The target was a GAF domain-containing protein from Alteromonadales.

Target sequence: MMNLAINEAALATALKQGNTKAYFIALQEELSRHFTIKLLTFSEVDMTALKAKRLYSSNEGSYSIGGLKPIEQNAWTARVIEQQQVFVAHQHSELAKVFFDHALIAELGLGSVINWPVVMHSKVIGTVNMLAEDGAYLHSDLQPLEQLLPWLAIAFLSNSTCKE

Starting nanobody (VHH), numbered sequentially along the chain: QVQLVESGGALVQPGGSLRLSCAASGFSISDYAVRWYRQAPGKEREWVAGMDGEGDRISYEDSVKGRFTISRDDARNTVYLQMNSLKPEDTAVYYCNVGYKREYWGQGTQVTVSS

The predicted pose of the binder on its target:
Amino acid sequence: MMNLAINEAALATALKQGNTKAYFIALQEELSRHFTIKLLTFSEVDMTALKAKRLYSSNEGSYSIGGLKPIEQNAWTARVIEQQQVFVAHQHSELAKVFFDHALIAELGLGSVINWPVVMHSKVIGTVNMLAEDGAYLHSDLQPLEQLLPWLAIAFLSNSTCKE
Amino acid sequence: QVQLVESGGALVQPGGSLRLSCAASGFSISDYAVRWYRQAPGKEREWVAGMDGEGDRISYEDSVKGRFTISRDDARNTVYLQMNSLKPEDTAVYYCNVGYKREYWGQGTQVTVSS
């Protein structure tokens, strides 16, 4: 409640144009008003098929879109997917314990992450993944992500290739 | 110049085995995660297997667990996928993927499993 108001007019304009990429870019712009973001991805989650797929990347050269990936059974998926709780890491040593590609993350100058589950009908339908340098999220207020829930859900619903 | 080249794809009978190789050049794969993907005709490309840079964490797609083994030989700068007990549904183009400064993909190698 203490953050900048969500720019709903910009989001609505992007949604009305029917351009999927423009809508993700509008969401990135809104998120960047509230968070430091050096890398942003949106990953679709299909809890019926137990698959995930990256739908958007702010750096497609390093993190391309597409490619179905199984939802693994590990501490990260237990927290984010099953328990529907945010995952936050503040330095590279924490990332290295969780992500296969931690060396690439370090090469990009990134050391912190927020993985935010987007929940609809009691299921995770996607994740918002924001990365920045070490310590960038130490005192972050996550309320803007809560406030964006309807707009984030629209992004996954209108682009879903993982059914049911 | 960074390059990944897959090889070893072939036509094989159900129940047979193949070993795919992915030779990297222009950089060392040491300390980088390596992955195999596959794409069957008319389907989305799907992740098959992955291994972190240390070789400590290995994961497989459920339908290949126990049949496929990913490995790496950092000295030869090569990633392997040993595929045993092959089934017709394993028919696909197999791609190697490595994230070194950016994502790199090989050209793919065709695996066909049919009688």
């Amino acid at each position: 409640m203490m953050n900048l108001a969500i720019n709903e007019a910009a989001l609505a304009t992007a949604l009305k144009q029917g351009n999927t990429k423009a809508y993700f870019i509008a969401l990135q712009e809104e998120l960047s008003r509230h968070f430091t973001i050096k890398l942003l991805t949106f990953s679709e989650v299909d809890m019926t098929a137990l698959k995930a797929k990256r739908l958007y990347s702010s750096n497609e050269g390093s993190y391309s879109i597409g490619g179905l990936k199984p939802i693994e059974q590990n501490a990260w998926t237990a927290r984010v997917i099953e328990q529907q709780q945010v995952f936050v890491a503040h330095q590279h040593s924490e990332l290295a314990k969780v992500f296969f590609d931690h060396a690439l993350i370090a090469e990009l100058g990134l050391g912190s992450v927020i993985n935010w589950p987007v929940v609809m009908h009691s299921k995770v339908i996607g994740t918002v993944n924001m990365l920045a340098e070490d310590g960038a999220y130490l005192h972050s207020d996550l309320q803007p992500l809560e406030q964006l829930l309807p707009w984030l859900a629209i992004a996954f619903l209108s682009n879903s290739t993982c059914k049911e | 110049q960074v390059q990944l080249v897959e090889s070893g794809g072939a036509l094989v009978q159900p129940g047979g085995s193949l070993r795919l190789s992915c030779a990297a050049s222009g950089f060392s794969i040491s300390d980088y995660a390596v992955r195999w993907y596959r794409q069957a005709p008319g389907k989305e490309r799907e992740w098959v297997a992955g291994m972190d840079g240390e070789g400590d964490r290995i994961s497989y797609e459920d339908s290949v667990k126990g049949r496929f083994t990913i490995s790496r030989d950092d000295a030869r700068n090569t990633v392997y996928l040993q595929m045993n007990s092959l089934k017709p549904e394993d028919t696909a183009v197999y791609y190697c993927n490595v994230g070194y400064k950016r994502e790199y993909w090989g050209q793919g190698t065709q695996v066909t499993v049919s009688s």

All structures and binding outcomes described here were predicted in silico rather than measured.

## Mutant 1: D52T and S59R

With D52T and S59R, both in the nanobody's CDR2, predicted binding was stronger than at the start. Ser59 had donated a hydrogen bond to target Glu72, whereas Arg59 lay against that residue and formed a salt bridge, a plausible source of the gain. Both positions kept their contact with target Phe100. Although their contributions were not separated, both changes passed into the working design.

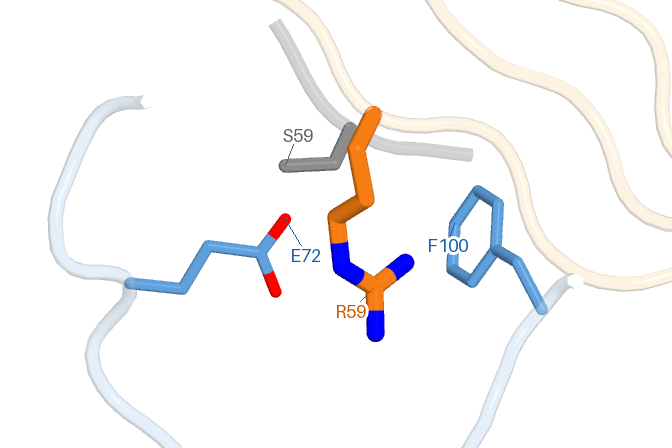
S59R beside target Glu72 and Phe100, with the old side chain in gray, the new one in orange and target residues in blue. In every panel, a dashed line is a polar contact in that particular model; a bond that most other predictions lack is treated as absent in the text.

## Mutant 2: T52I and E103D

The pair T52I and E103D was expected to hurt binding severely, and no reliable complex was obtained. In the working design, Thr52 rested on target Phe100, while Glu103 in CDR3 hydrogen-bonded to target Gly61 and Ser64. The shorter aspartate may have fallen short of Ser64, or isoleucine may have crowded Phe100. Neither change was kept.

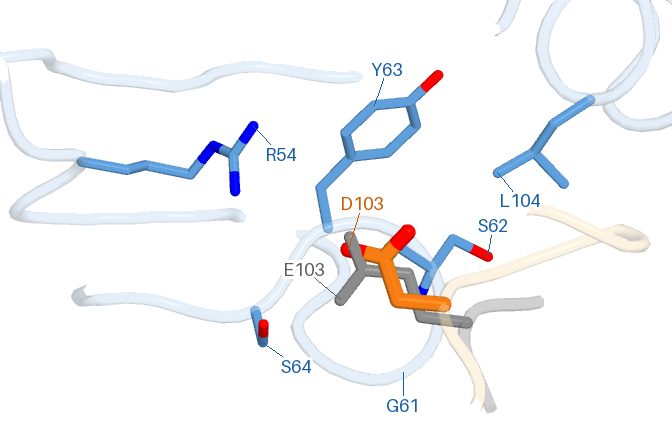
E103D overlaid on the earlier design's pose, with target Arg54, Gly61, Ser62, Tyr63, Ser64 and Leu104.

## Mutant 3: G99P and R102K

Combining G99P and R102K in CDR3 made predicted binding far weaker, and the mutant was discarded. Gly99 had only grazed target Leu104, and Arg102 had lightly touched target Gly61, Ser62 and Leu104. The mutant could not be placed with confidence, which such marginal contacts did not explain. Proline may have distorted the loop by restricting its backbone.

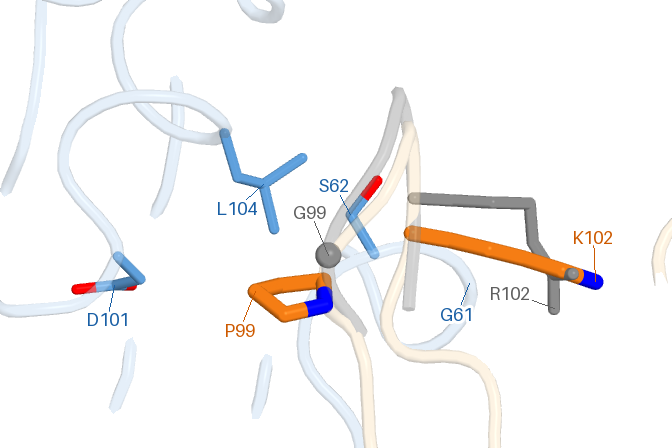
R102K and G99P with target Gly61, Ser62, Asp101 and Leu104.

## Mutant 4: G50N and R102K

The mutant carrying G50N and R102K greatly underperformed the working design in silico and was dropped. Gly50 in CDR2 had sat just within reach of target Phe100, but no dependable pose showed how asparagine would fit there. R102K was shared with the previous mutant, yet it could not be blamed, since each also replaced a glycine.

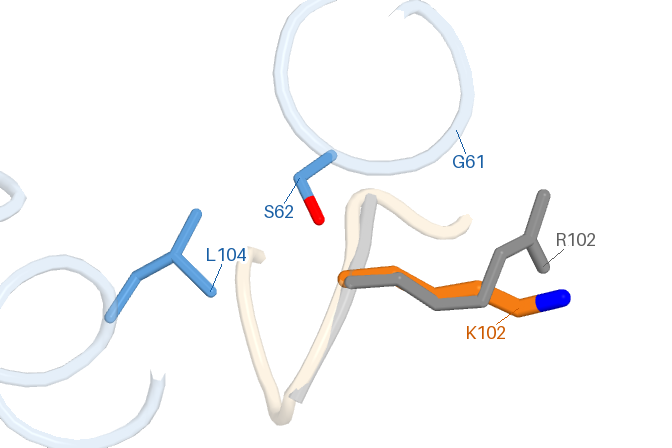
R102K with target Gly61, Ser62 and Leu104.

## Mutant 5: Y32H

Y32H, in CDR1, was expected to help binding and joined the working design. Tyr32 had lain against target Ala103 and Glu107, hydrogen-bonding to the latter. His32 preserved both the bond and the packing with Glu107. No new contact explained the gain, though a smaller polar ring may have suited this acidic spot on the helix.

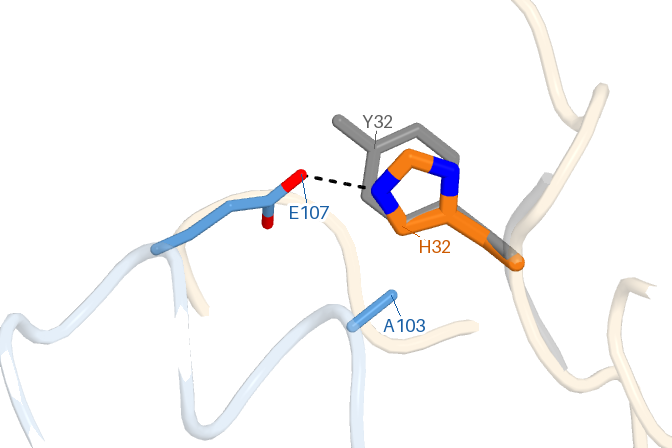
Y32H beside target Ala103 and Glu107.

## Mutant 6: R35F and R102Y

After R35F in CDR1 and R102Y in CDR3, predicted binding was weaker, so both arginines stayed. Arg35 had brushed target Phe100 and Asp101, whereas Phe35 packed against Phe100. Tyr102 settled on target Gly61, and the backbone of binder Lys101 gained a hydrogen bond to target Ser62. These closer contacts did not account for the loss.

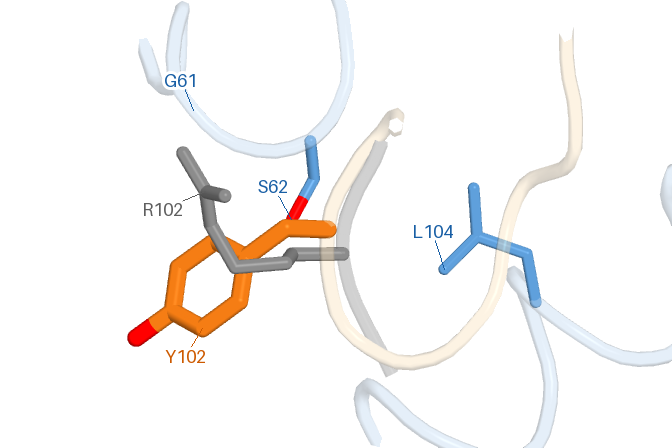
R102Y with target Gly61, Ser62 and Leu104.

## Mutant 7: G50A and G99S

Together, G50A and G99S underperformed by a wide margin in silico and were not retained. Where the glycines had made only glancing contact, Ala50 packed against target Phe100 and Ser99 against target Leu104. The bond from the binder's Lys101 backbone to target Ser62 appeared again. One of the glycines may have allowed a close approach or backbone shape that mattered more than added packing.

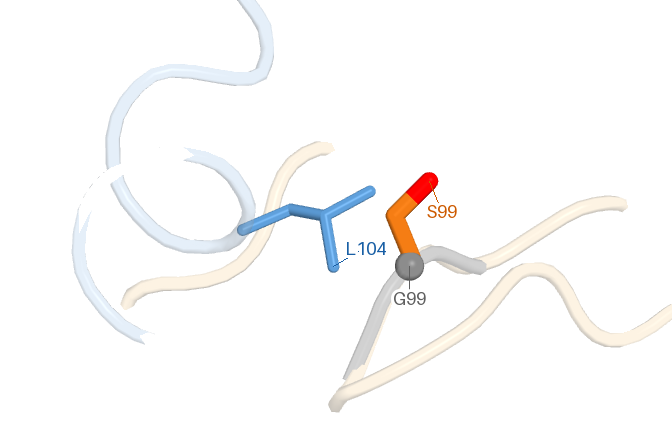
G99S beside target Leu104.

## Mutant 8: G50D

G50D alone strengthened predicted binding and was carried forward. Asp50 made fuller contact with target Phe100 than glycine had. Elsewhere, binder Glu61 lost its salt bridge to target Lys51, and binder Arg59 came close to the similarly charged target Lys69. Better packing, perhaps aided by an acidic group among these positive charges, may have outweighed those costs. Since position 50 could accept a side chain, suspicion for the previous result shifted toward G99S.

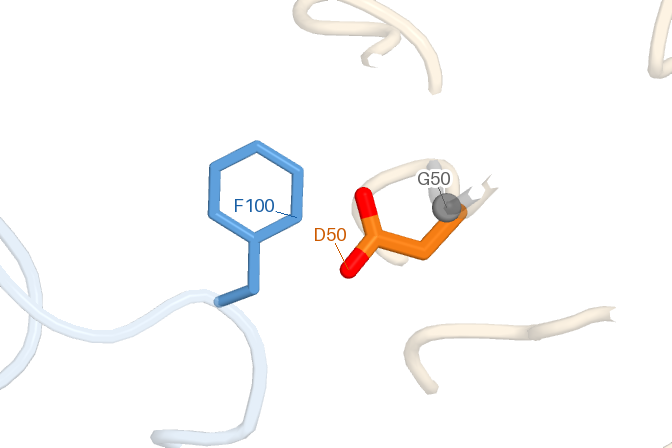
G50D beside target Phe100.

## Mutant 9: R35H

The R35H mutant outperformed the working design in silico and replaced it. Arg35 had only skimmed target Asp101, and His35 made no persistent contact with the target. The benefit was therefore probably indirect, perhaps from removing a long, charged side chain that lacked a firm partner across the interface.

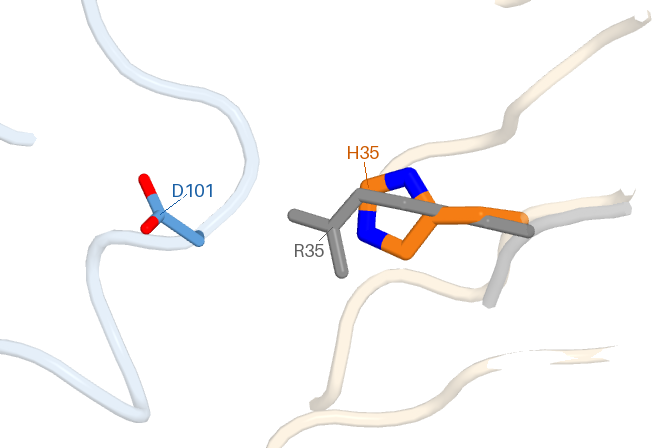
R35H with target Asp101.

## Mutant 10: R59E and G99T

Introducing R59E with G99T left predicted binding much weaker, and both were rejected. Glu59 still touched target Phe100, but the salt bridge to target Glu72 gave way to two neighboring negative charges. Thr99 packed against target Leu104, while binder Ala33 and Lys101 lost their packing with target Phe100 and Glu107, respectively. A new salt bridge from binder Asp50 to target Lys69 evidently did not compensate. Both repulsion and a displaced CDR3 may have contributed.

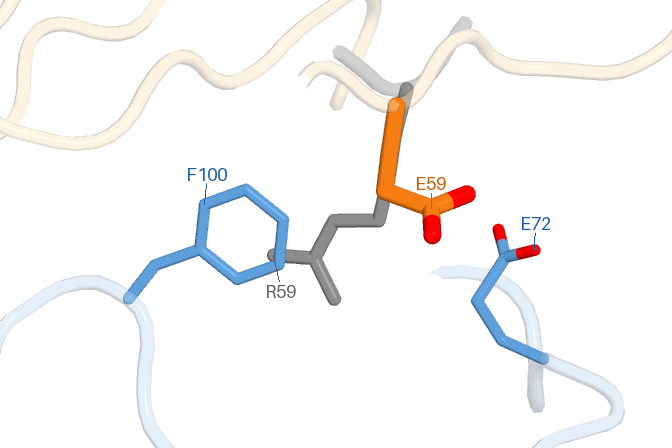
R59E beside target Glu72 and Phe100.

## Mutant 11: D50N and G99L

D50N and G99L were jointly expected to hurt binding greatly and were set aside. Asp50 had rested on target Phe100 and Gly99 had lain near target Leu104, but the mutant gave no trustworthy pose for comparison. Leucine may have been too bulky for the glycine's space, although the loss of charge at position 50 could also have mattered.

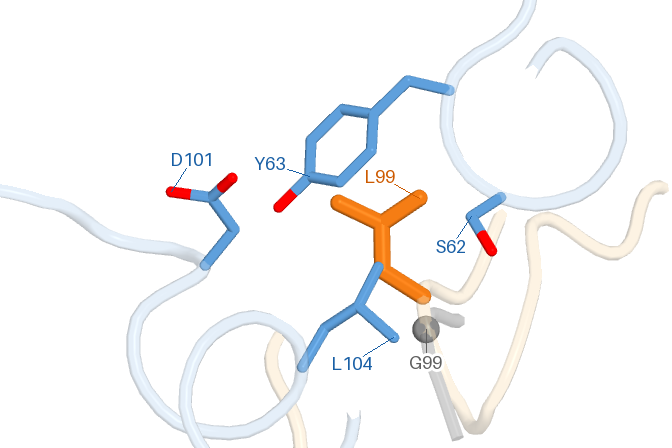
G99L with target Ser62, Tyr63, Asp101 and Leu104.

## Mutant 12: R102Q

R102Q left predicted binding essentially unchanged, and the working design kept its arginine. Arg102 by now lay against target Gly61, whereas Gln102 made only light contact with target Gly61, Ser62 and Leu104. Neither that packing nor the positive charge appeared essential.

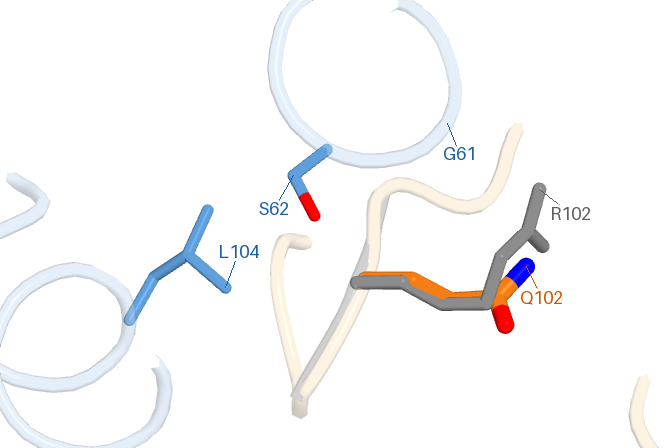
R102Q with target Gly61, Ser62 and Leu104.

## Mutant 13: K101L

The single CDR3 change K101L sharply weakened predicted binding and was not adopted. Lys101 had lain along target Glu107 and hydrogen-bonded to it through the backbone, but the mutant had no convincing placement. Leucine could in principle make the same backbone bond, so the lysine side chain itself probably mattered, perhaps because its charge complemented the glutamate.

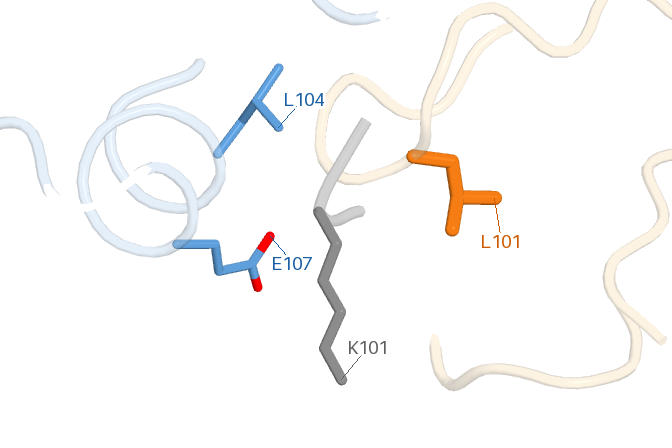
K101L overlaid on the earlier design's pose, with target Leu104 and Glu107.

## Mutant 14: D50S

D50S was expected to hurt binding, so aspartate remained. Ser50 still contacted target Phe100, and binder Arg59 no longer sat close to target Lys69, so the contacts offered no obvious cause. Touching Phe100 was apparently not enough, and the charge or size of aspartate may have supplied something more.

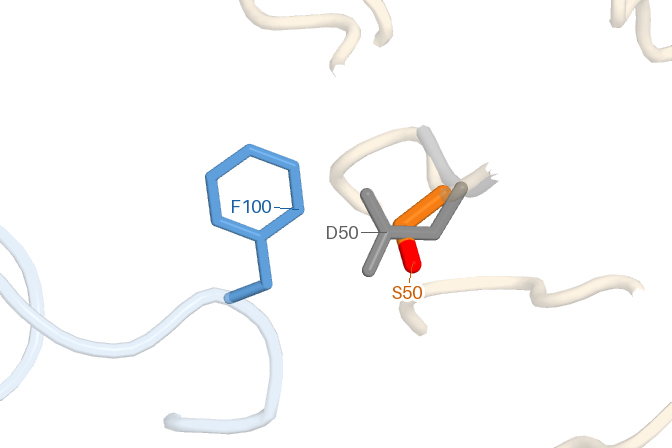
D50S beside target Phe100.

## Mutant 15: R102Y

Tested alone, R102Y heavily underperformed the working design in silico and was discarded. Tyr102 lay on target Gly61 as arginine had. Binder Tyr100 gained contact with target Glu107, and the binder's Lys101 backbone bonded to target Ser62. Because glutamine had been tolerated here, these shifts suggested that the rigid ring pushed CDR3 into a less favorable arrangement.

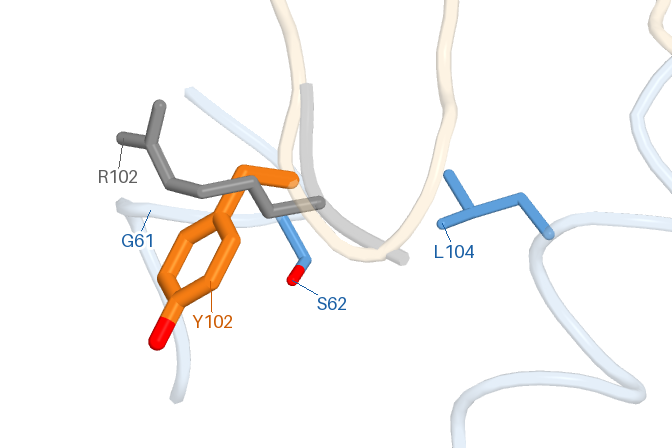
R102Y beside target Gly61, Ser62 and Leu104.

## The final design and the target's preferences

The best design overall was mutant 9, which carried Y32H, R35H, G50D, D52T and S59R. Its predicted binding was far stronger than that of the starting nanobody, and its interface was modelled with confidence.

Final sequence: QVQLVESGGALVQPGGSLRLSCAASGFSISDHAVHWYRQAPGKEREWVADMTGEGDRIRYEDSVKGRFTISRDDARNTVYLQMNSLKPEDTAVYYCNVGYKREYWGQGTQVTVSS

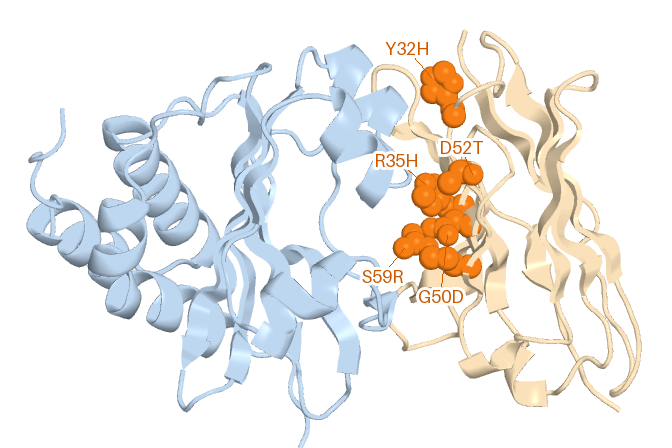
The whole final complex, with the target in pale blue, the binder in pale orange and side chains that differ from the start as orange spheres.

The predictions favored a binder that surrounded target Phe100, here with Ala33, Asp50, Thr52, Arg57 and Arg59. Aspartate was preferred to glycine or serine at position 50. A positive side chain at 59 appeared to suit target Glu72, although it was never varied alone. Target Glu107 was best served by histidine at binder position 32 and lysine at 101, and histidine was preferred to arginine at 35.

Other contacts were inherited from the start. Framework residues Arg45 and Trp47 formed backbone hydrogen bonds with target Leu68, and binder Glu44 paired with target Lys53. Binder Glu54 bonded to target His102, and binder Glu103 held the target loop from Gly61 to Ser64.

The predictions argued against leucine at binder position 101 and tyrosine at 102, where flexible, polar arginine and glutamine fared alike. Less certainly, because each came with another change, they disfavored replacing Gly99, shortening Glu103 or placing an acid at 59. Added contacts around CDR3 repeatedly accompanied weaker predicted binding, which suggested that preserving this loop's shape mattered more than enlarging its footprint.